The target is the endoribonuclease YbeY from Halonatronomonas betaini: MLNNLIDDERLDSNLLADLKELADNLLLDKSINDAEISITFVGNSKIKELNKTYRDKDEVTDVLSFPIDEELLGEVIISLPRALEQAKDYGHSLRREVGFLMVHGLLHILGYNHKSDADKAEMRKAEEELLEDHGFTR

The starting design is an 81-residue helical minibinder: DEEFERYVKLLVKALKEGDDEKARELFEYLFRNGKNFEGFGEVFKQALEELGIKDKKERKRLARKAFKFFREALEEFLRRQ

Backbone model:
Amino acid sequence: MLNNLIDDERLDSNLLADLKELADNLLLDKSINDAEISITFVGNSKIKELNKTYRDKDEVTDVLSFPIDEELLGEVIISLPRALEQAKDYGHSLRREVGFLMVHGLLHILGYNHKSDADKAEMRKAEEELLEDHGFTR
Amino acid sequence: DEEFERYVKLLVKALKEGDDEKARELFEYLFRNGKNFEGFGEVFKQALEELGIKDKKERKRLARKAFKFFREALEEFLRRQ
Repeated sequence: MLNNLIDDERLDSNLLADLKELADNLLLDKSINDAEISITFVGNSKIKELNKTYRDKDEVTDVLSFPIDEELLGEVIISLPRALEQAKDYGHSLRREVGFLMVHGLLHILGYNHKSDADKAEMRKAEEELLEDHGFTR
Repeated sequence: DEEFERYVKLLVKALKEGDDEKARELFEYLFRNGKNFEGFGEVFKQALEELGIKDKKERKRLARKAFKFFREALEEFLRRQ
């Protein structure tokens, strides 16, 4: 399920459909068939408030993940303004950036992490493979 | 956090008893005032185990109820701004 709480025309219906397909393909690749995942796009002010409340960090972040149960239920919250800024800074499309942030958040819900160099490499490999396989290239 | 863990156990009990009003109230408290809510999923799983809830269908039922209340609390949080 994708929720657009920021009314920005750059997050159009075609991009939302592509993101849904990418999320569905990730779940299929992991053989997860009864997951219930919500992805919500917000502005910087709202994600900053969430970050302060739940991470004790009074700053904007690009993505927050809230796993609720055993890799099956969770929320990914993405700042569209921060994604736009990062796409510009990294020199790739908004499509690539929001796709990356969504996959990154979903992998966190599924139990991936980046605390060690090995964990970072595993997560990065999974992100790159999924994004490239499904047309979210740099 | 031992207090966060205690409240999550209370939440699981309320969910199992079908006390939706108490479960929603506990979830809103955890969501609004719990500084470590990022770890909710792990603590929820731990609470299920400690309370002896082992049946996969029952765990899934309780988890989906928790997710429903999470979605309600999140939507209210975002609306108030």

The site on YbeY spans a set of strands and a neighboring helix. The strands offer hydrophobic F66, I68, L73 and I77 beside acidic E36 and E75, with D34, D69 and E70 forming an acidic edge. The helix contributes K46, E49, L50, T53, Y54 and R55. The binder meets this surface mainly with its third and fourth helices.

Every structure and outcome here comes from computation, and no affinity has been measured. Each variant is built on the baseline, the best design so far. Mutated residues always belong to the binder.

## Variant 1

The mutations are E38N, K60R, F70H and F77G. E38 and K60 form salt bridges with target R55 and D34, respectively. F70 rests on target F66, I68 and E75, and F77 on target E49, L50 and T53.

The predicted binding outlook is negative, so the starting design stays. N38 and H70 hydrogen-bond to target Y54 and R60 reaches target D69, but G77 keeps only a backbone bond to target K46. The new polar contacts probably fail to repay the lost hydrophobic surface.

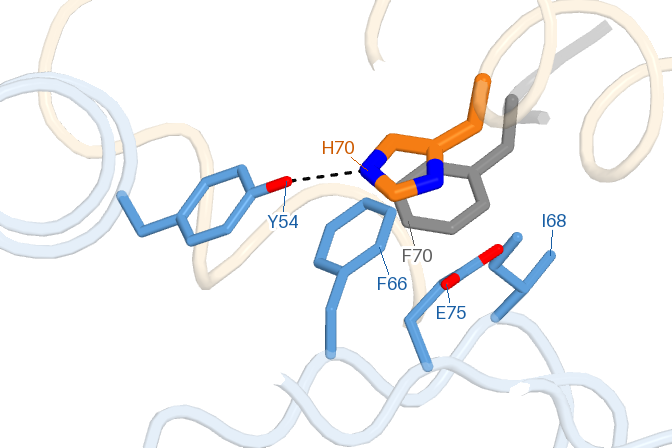
F70H beside target Y54, F66, I68 and E75, with the old side chain gray, the new one orange and target residues blue. In every panel, a dashed line is a polar contact in that particular model; the text counts only contacts that most of the models share.

## Variant 2

E38M alone replaces the helix 3 glutamate paired with target R55.

Affinity is estimated to be higher than the baseline's, and E38M is carried forward. M38 lies against target Y54 and F66. Covering these rings with a flexible, nonpolar side chain seems worth more than the salt bridge.

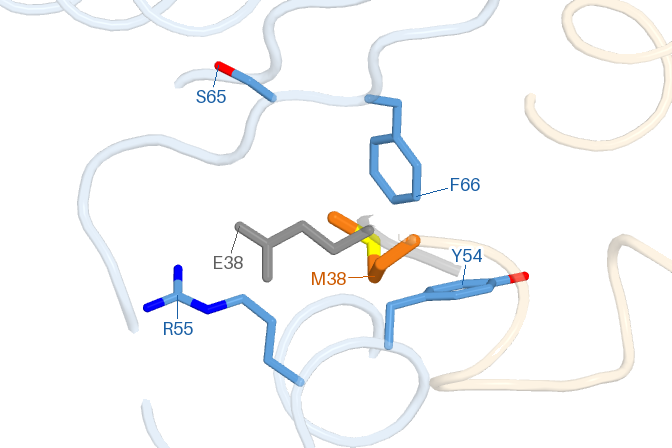
E38M with target Y54, R55 and F66.

## Variant 3

L48K changes a helix 3 residue with no lasting target contact, and K60R changes the helix 4 partner of target D34.

With this pair, predicted affinity rises, and both join the baseline. K48 forms salt bridges with target D69 and E70, while R60 hydrogen-bonds to the backbone of target D34 and leans on L72 and L73. Positive charge plausibly suits this acidic edge, though neither mutation is tested alone.

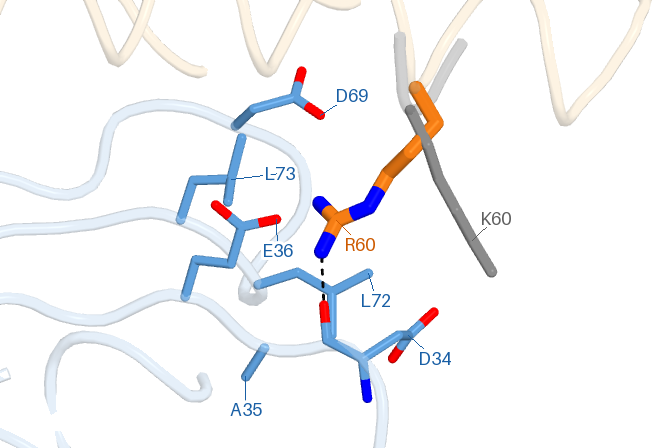
K60R with target D34, D69, L72 and L73.

## Variant 4

K35P and Q81N come together. K35 shares a backbone hydrogen bond with target T53, and terminal Q81 grazes target K46.

The predicted outlook is neutral, and neither is kept. P35 trades the hydrogen bond for contact with target Y54, perhaps an even exchange, while N81 remains peripheral.

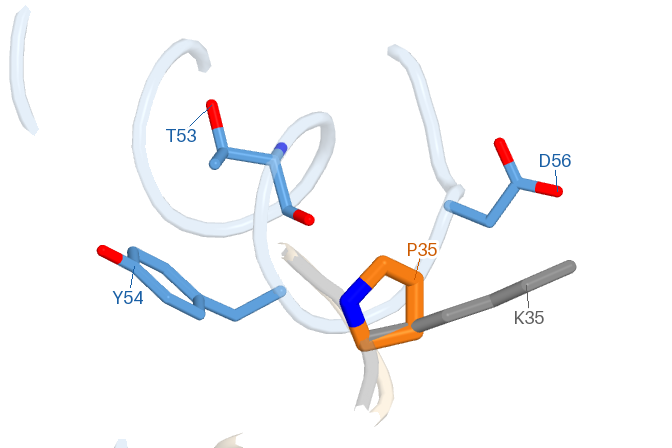
K35P with target T53, Y54 and D56.

## Variant 5

F67L and L78Y both alter helix 4. F67 covers target I68, L73 and G74, while L78 sits against target L5, V42 and K46.

Estimated affinity is far below the baseline's. L67 loses target G74, Y78 leaves target K46 and hydrogen-bonds to E75, and binder R71 loses its packing. Changing the bulk at these positions may unseat the helix.

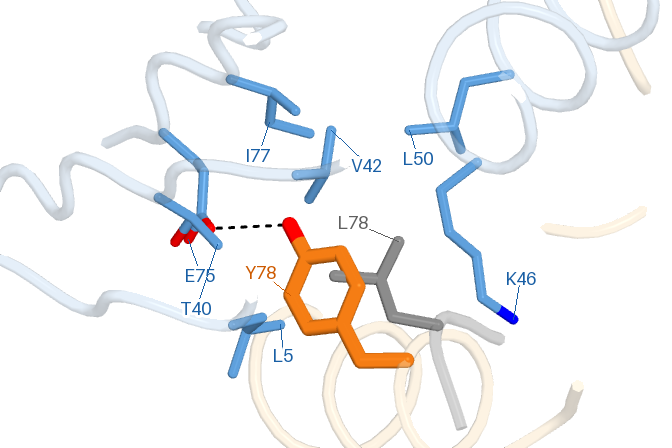
L78Y with target L5, T40, V42, K46 and E75.

## Variant 6

L74I reshapes a helix 4 leucine that touches target E75 and I77.

Predicted affinity stays about where it was, and leucine remains. I74 holds target I77 but loses E75, and binder R64 and R71 shed some packing. A similarly sized hydrophobe appears adequate here.

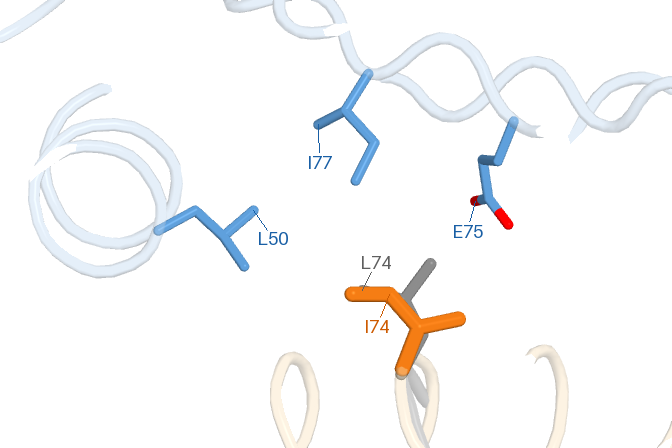
L74I with target L50, E75 and I77.

## Variant 7

This variant combines K35L, F37Y, R64H and F70S. K35 bonds to the backbone of target T53, R64 pairs with target E36, and both phenylalanines cover target F66 and I68.

The computed outlook is strongly negative. L35 only brushes target Y54, Y37 keeps its partners, and H64 hydrogen-bonds to target E36. S70 bonds to target E75 but abandons the hydrophobic patch, a plausible cause among several.

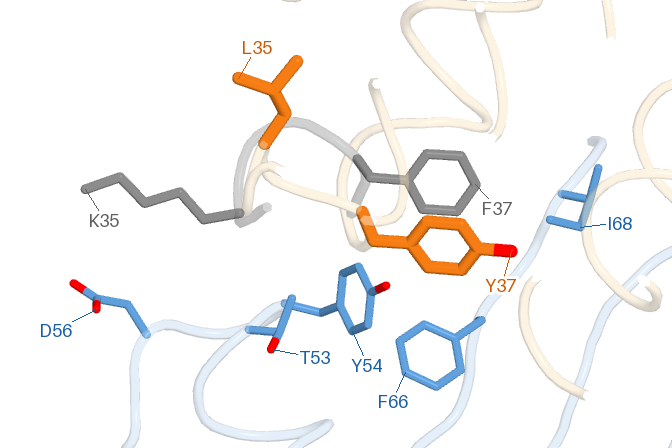
F37Y and K35L with target T53, Y54, F66 and I68.

## Variant 8

F31M changes a helix 2 ring resting on target Y54, and G41A adds a methyl group where helix 3 skims target P67 and I68.

Affinity is estimated to be close to the baseline's, so neither is adopted. M31 keeps only the backbone bond to target Y54, while A41 settles against target P67, I68 and D69. The gain and loss may cancel.

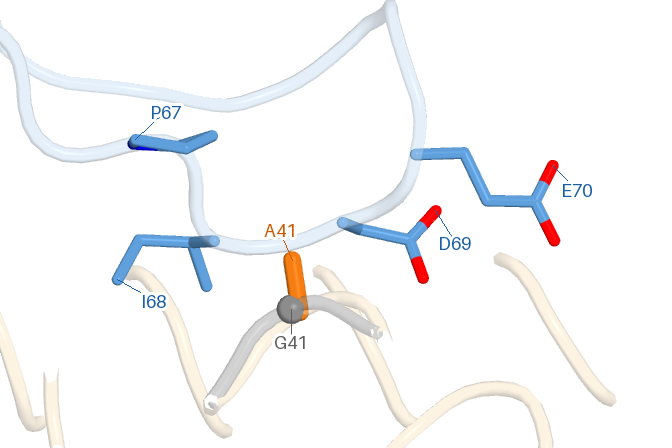
G41A with target P67, I68 and D69.

## Variant 9

K13Q alters a helix 1 residue with no stable target contact, and Q81N shortens the residue grazing target K46.

Predicted affinity holds roughly steady, and the baseline stands. Neither position gains a contact, which probably explains why.

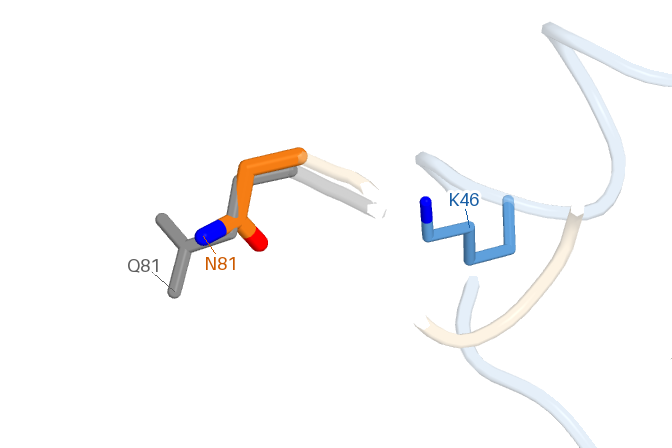
Q81N with target K46.

## Variant 10

The mutations are G34S, R59Q, L74E and F77N. Loop residue G34 skims target T53 and Y54, R59 pairs with target E70, L74 touches target E75 and I77, and F77 lies along the target's helix.

The predicted outlook is strongly negative. The binder cannot be placed reliably, so there are no new contacts to read. Losing hydrophobic side chains while putting an acid near target E75 is a reasonable suspect.

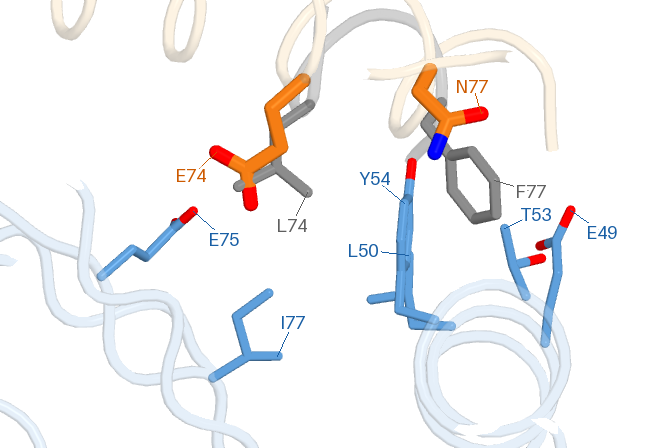
F77N and L74E with target E49, L50, T53, E75 and I77.

## Variant 11

R71L replaces a helix 4 arginine that hydrogen-bonds to target S38 and pairs with E75. L78E replaces the leucine against target L5, V42 and K46.

Estimated affinity is far lower than the baseline's. L71 hardly reaches its former partners, and E78 retains only target K46. Both look mismatched: a hydrophobe faces polar groups, and a charge faces a nonpolar patch.

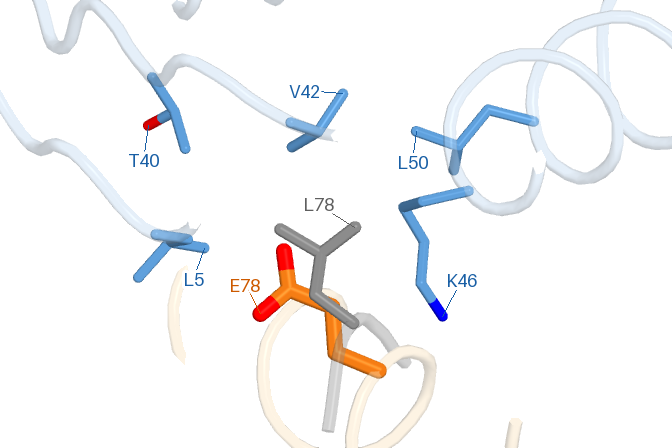
L78E with target L5, V42 and K46.

## Variant 12

D20E, G41Q, F44L and L74R arrive together. D20 has no regular target partner, G41 skims target P67 and I68, F44 rests on target D69, and L74 touches target E75 and I77.

Predicted affinity falls sharply. R74 gains a salt bridge to target E75 but loses I77, Q41 and L44 make only glancing contact, and binder R71 loses its bond to target S38. The new charge pair apparently cannot offset the disruption.

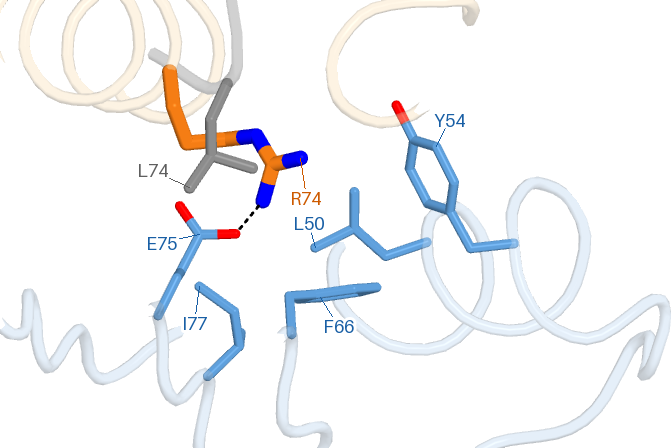
L74R with target F66, E75 and I77.

## Variant 13

F70Y adds a hydroxyl to the helix 4 ring lying on target F66, I68 and E75.

The computed outlook is strongly negative. Y70 keeps the same partners, so its own contacts do not explain the drop. Elsewhere, binder F44, K48 and R71 lose contacts, hinting that the hydroxyl fits poorly and shifts the binder.

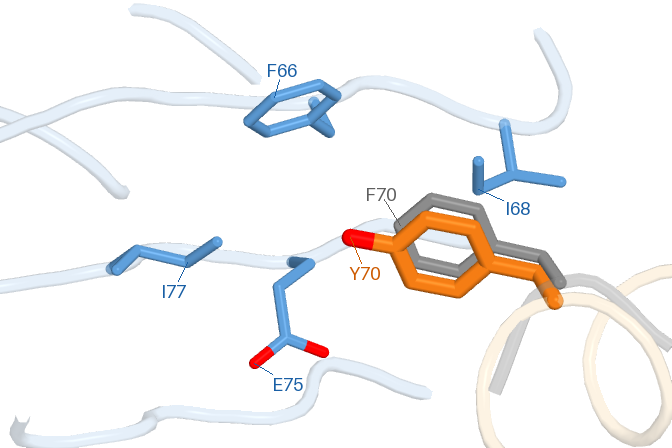
F70Y with target F66, I68, E75 and I77.

## Variant 14

F44M changes the helix 3 ring on target D69, and Q81D puts an acid near target K46.

Affinity is estimated to be lower than the baseline's. M44 scarcely reaches target D69, and D81 forms no salt bridge. Lost ring packing may be the cost.

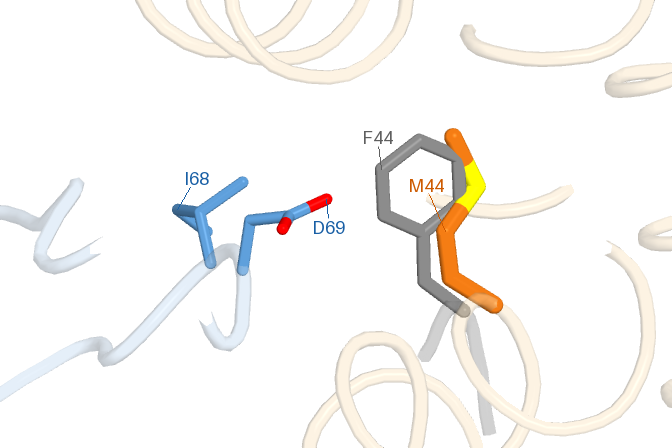
F44M with target I68 and D69.

## Variant 15

K35P and Q81N return with A63G and R79A. K35 bonds to the backbone of target T53, A63 touches target D69, and R79 and Q81 graze target K46.

Predicted affinity rises, and all four enter the baseline. P35 rests on target Y54, and N81 now hydrogen-bonds to target K46 and E49. G63 and A79 touch little, but binder R60 gains a salt bridge to target D34. Since K35P with Q81N is neutral in variant 4, at least one helix 4 mutation seems necessary, perhaps letting the helix settle differently.

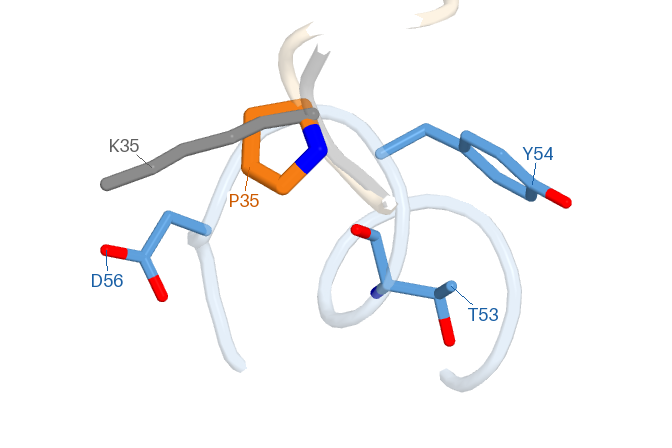
K35P with target T53, Y54 and D56.

## Variant 16

L78A trims the leucine against target L5, V42 and K46.

The predicted outlook is negative. A78 keeps the backbone bond to target K46 but none of the packing, suggesting that the leucine side chain itself helps anchor this end of helix 4.

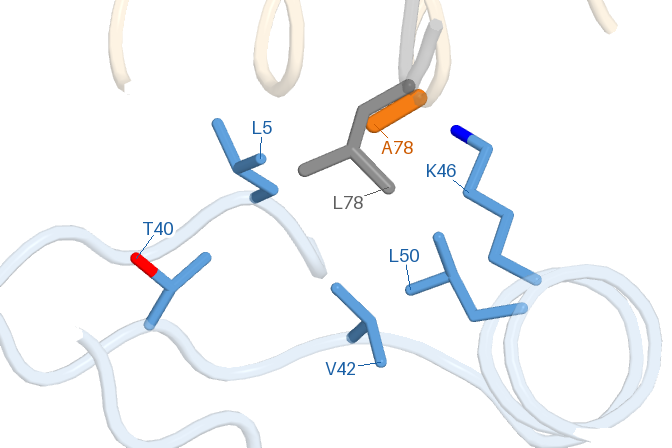
L78A with target L5, V42 and K46.

## Variant 17

The mutations are M38S, F70I, R71H and F77Y. M38 and F70 share target F66, R71 engages target S38 and E75, and F77 covers target E49, L50 and T53.

Estimated affinity is far below the baseline's. S38 and I70 both lose target F66, H71 offers hydrogen bonds without the salt bridge, and Y77 bonds to target E49 but leaves T53. Uncovering the aromatic patch probably contributes.

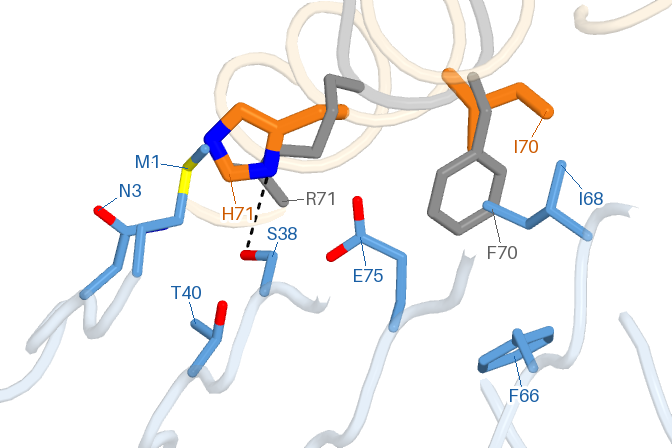
R71H and F70I with target S38, F66, I68 and E75.

## Variant 18

This variant combines P35Q, K48H, R60H and F67R. P35 touches target Y54, K48 and R60 pair with the acidic edge, and F67 covers target I68, L73 and G74.

Predicted affinity falls steeply. R67 forms salt bridges with target E36 and E75 but leaves I68, Q35 makes little contact, and neither histidine keeps a salt bridge. Mostly uncharged, histidine is probably a poor substitute at that edge, though lost packing may matter as much.

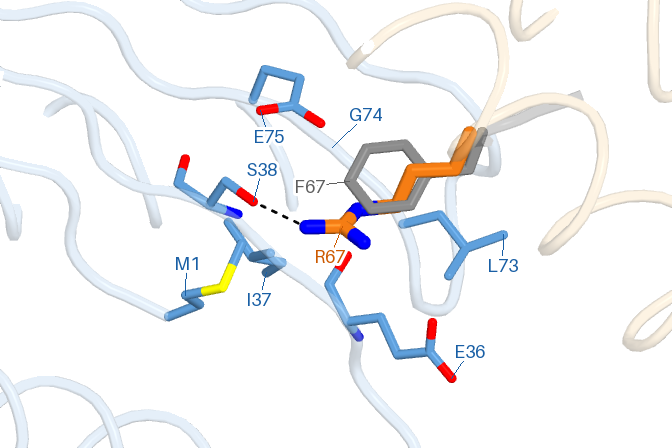
F67R with target E36, S38, L73 and E75.

## Variant 19

The mutations are P35K, F44Q, R59E and F77Y. P35 touches target Y54, F44 rests on target D69, R59 pairs with target E70, and F77 lies on the target's helix.

The computed outlook is negative, and the baseline stays. K35, Q44 and Y77 hydrogen-bond to target T53, I68 and E49, respectively, but Y77 again loses target T53. E59 gives up the salt bridge and sits near target D69, where repulsion may add to the cost.

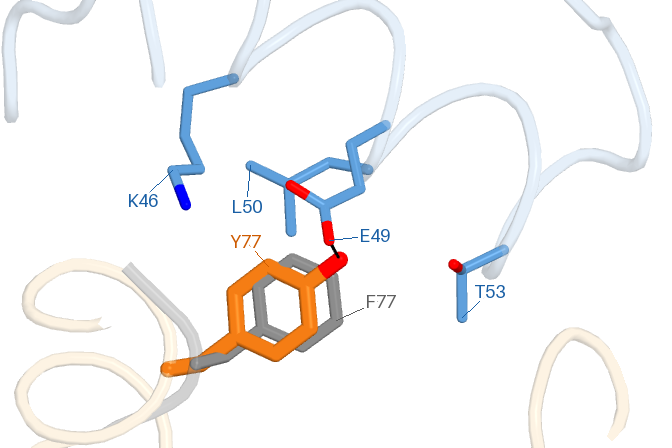
F77Y with target E49, L50 and T53.

## What this target wants

The best design is variant 15, which carries K35P, E38M, L48K, K60R, A63G, R79A and Q81N. It is predicted to bind far better than the start, with a confidently modelled interface.

Its sequence is: DEEFERYVKLLVKALKEGDDEKARELFEYLFRNGPNFMGFGEVFKQAKEELGIKDKKERRRLGRKAFKFFREALEEFLARN

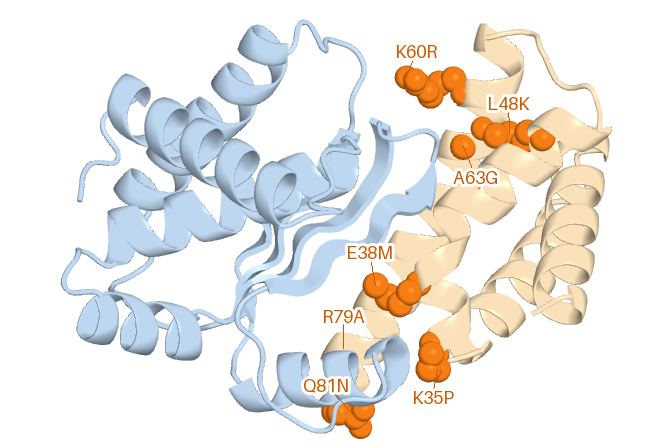
The final complex, with the target pale blue, the binder pale orange and side chains that differ from the start as orange spheres.

The predictions favor a hydrophobic center, with binder F37, M38, F67 and F70 covering the patch formed by target Y54, F66, I68 and L73. Single mutations give the clearest evidence: methionine is preferred to glutamate at 38, and phenylalanine strongly to tyrosine at 70. Further along helix 4, they favor leucine or isoleucine at 74 against target I77, and leucine over alanine at 78 against target L5 and V42. Support for binder F44, F67 and F77 comes only from combined mutations.

Around that center, the predictions favor positive charge, with binder K48, R59, R60 and R64 facing target D34, E36, D69 and E70, and binder R71 engaging target S38 and E75. They generally disfavor removing those charges, shrinking the main hydrophobic side chains, or exchanging their packing for polar contacts, even when a new hydrogen bond or salt bridge appears.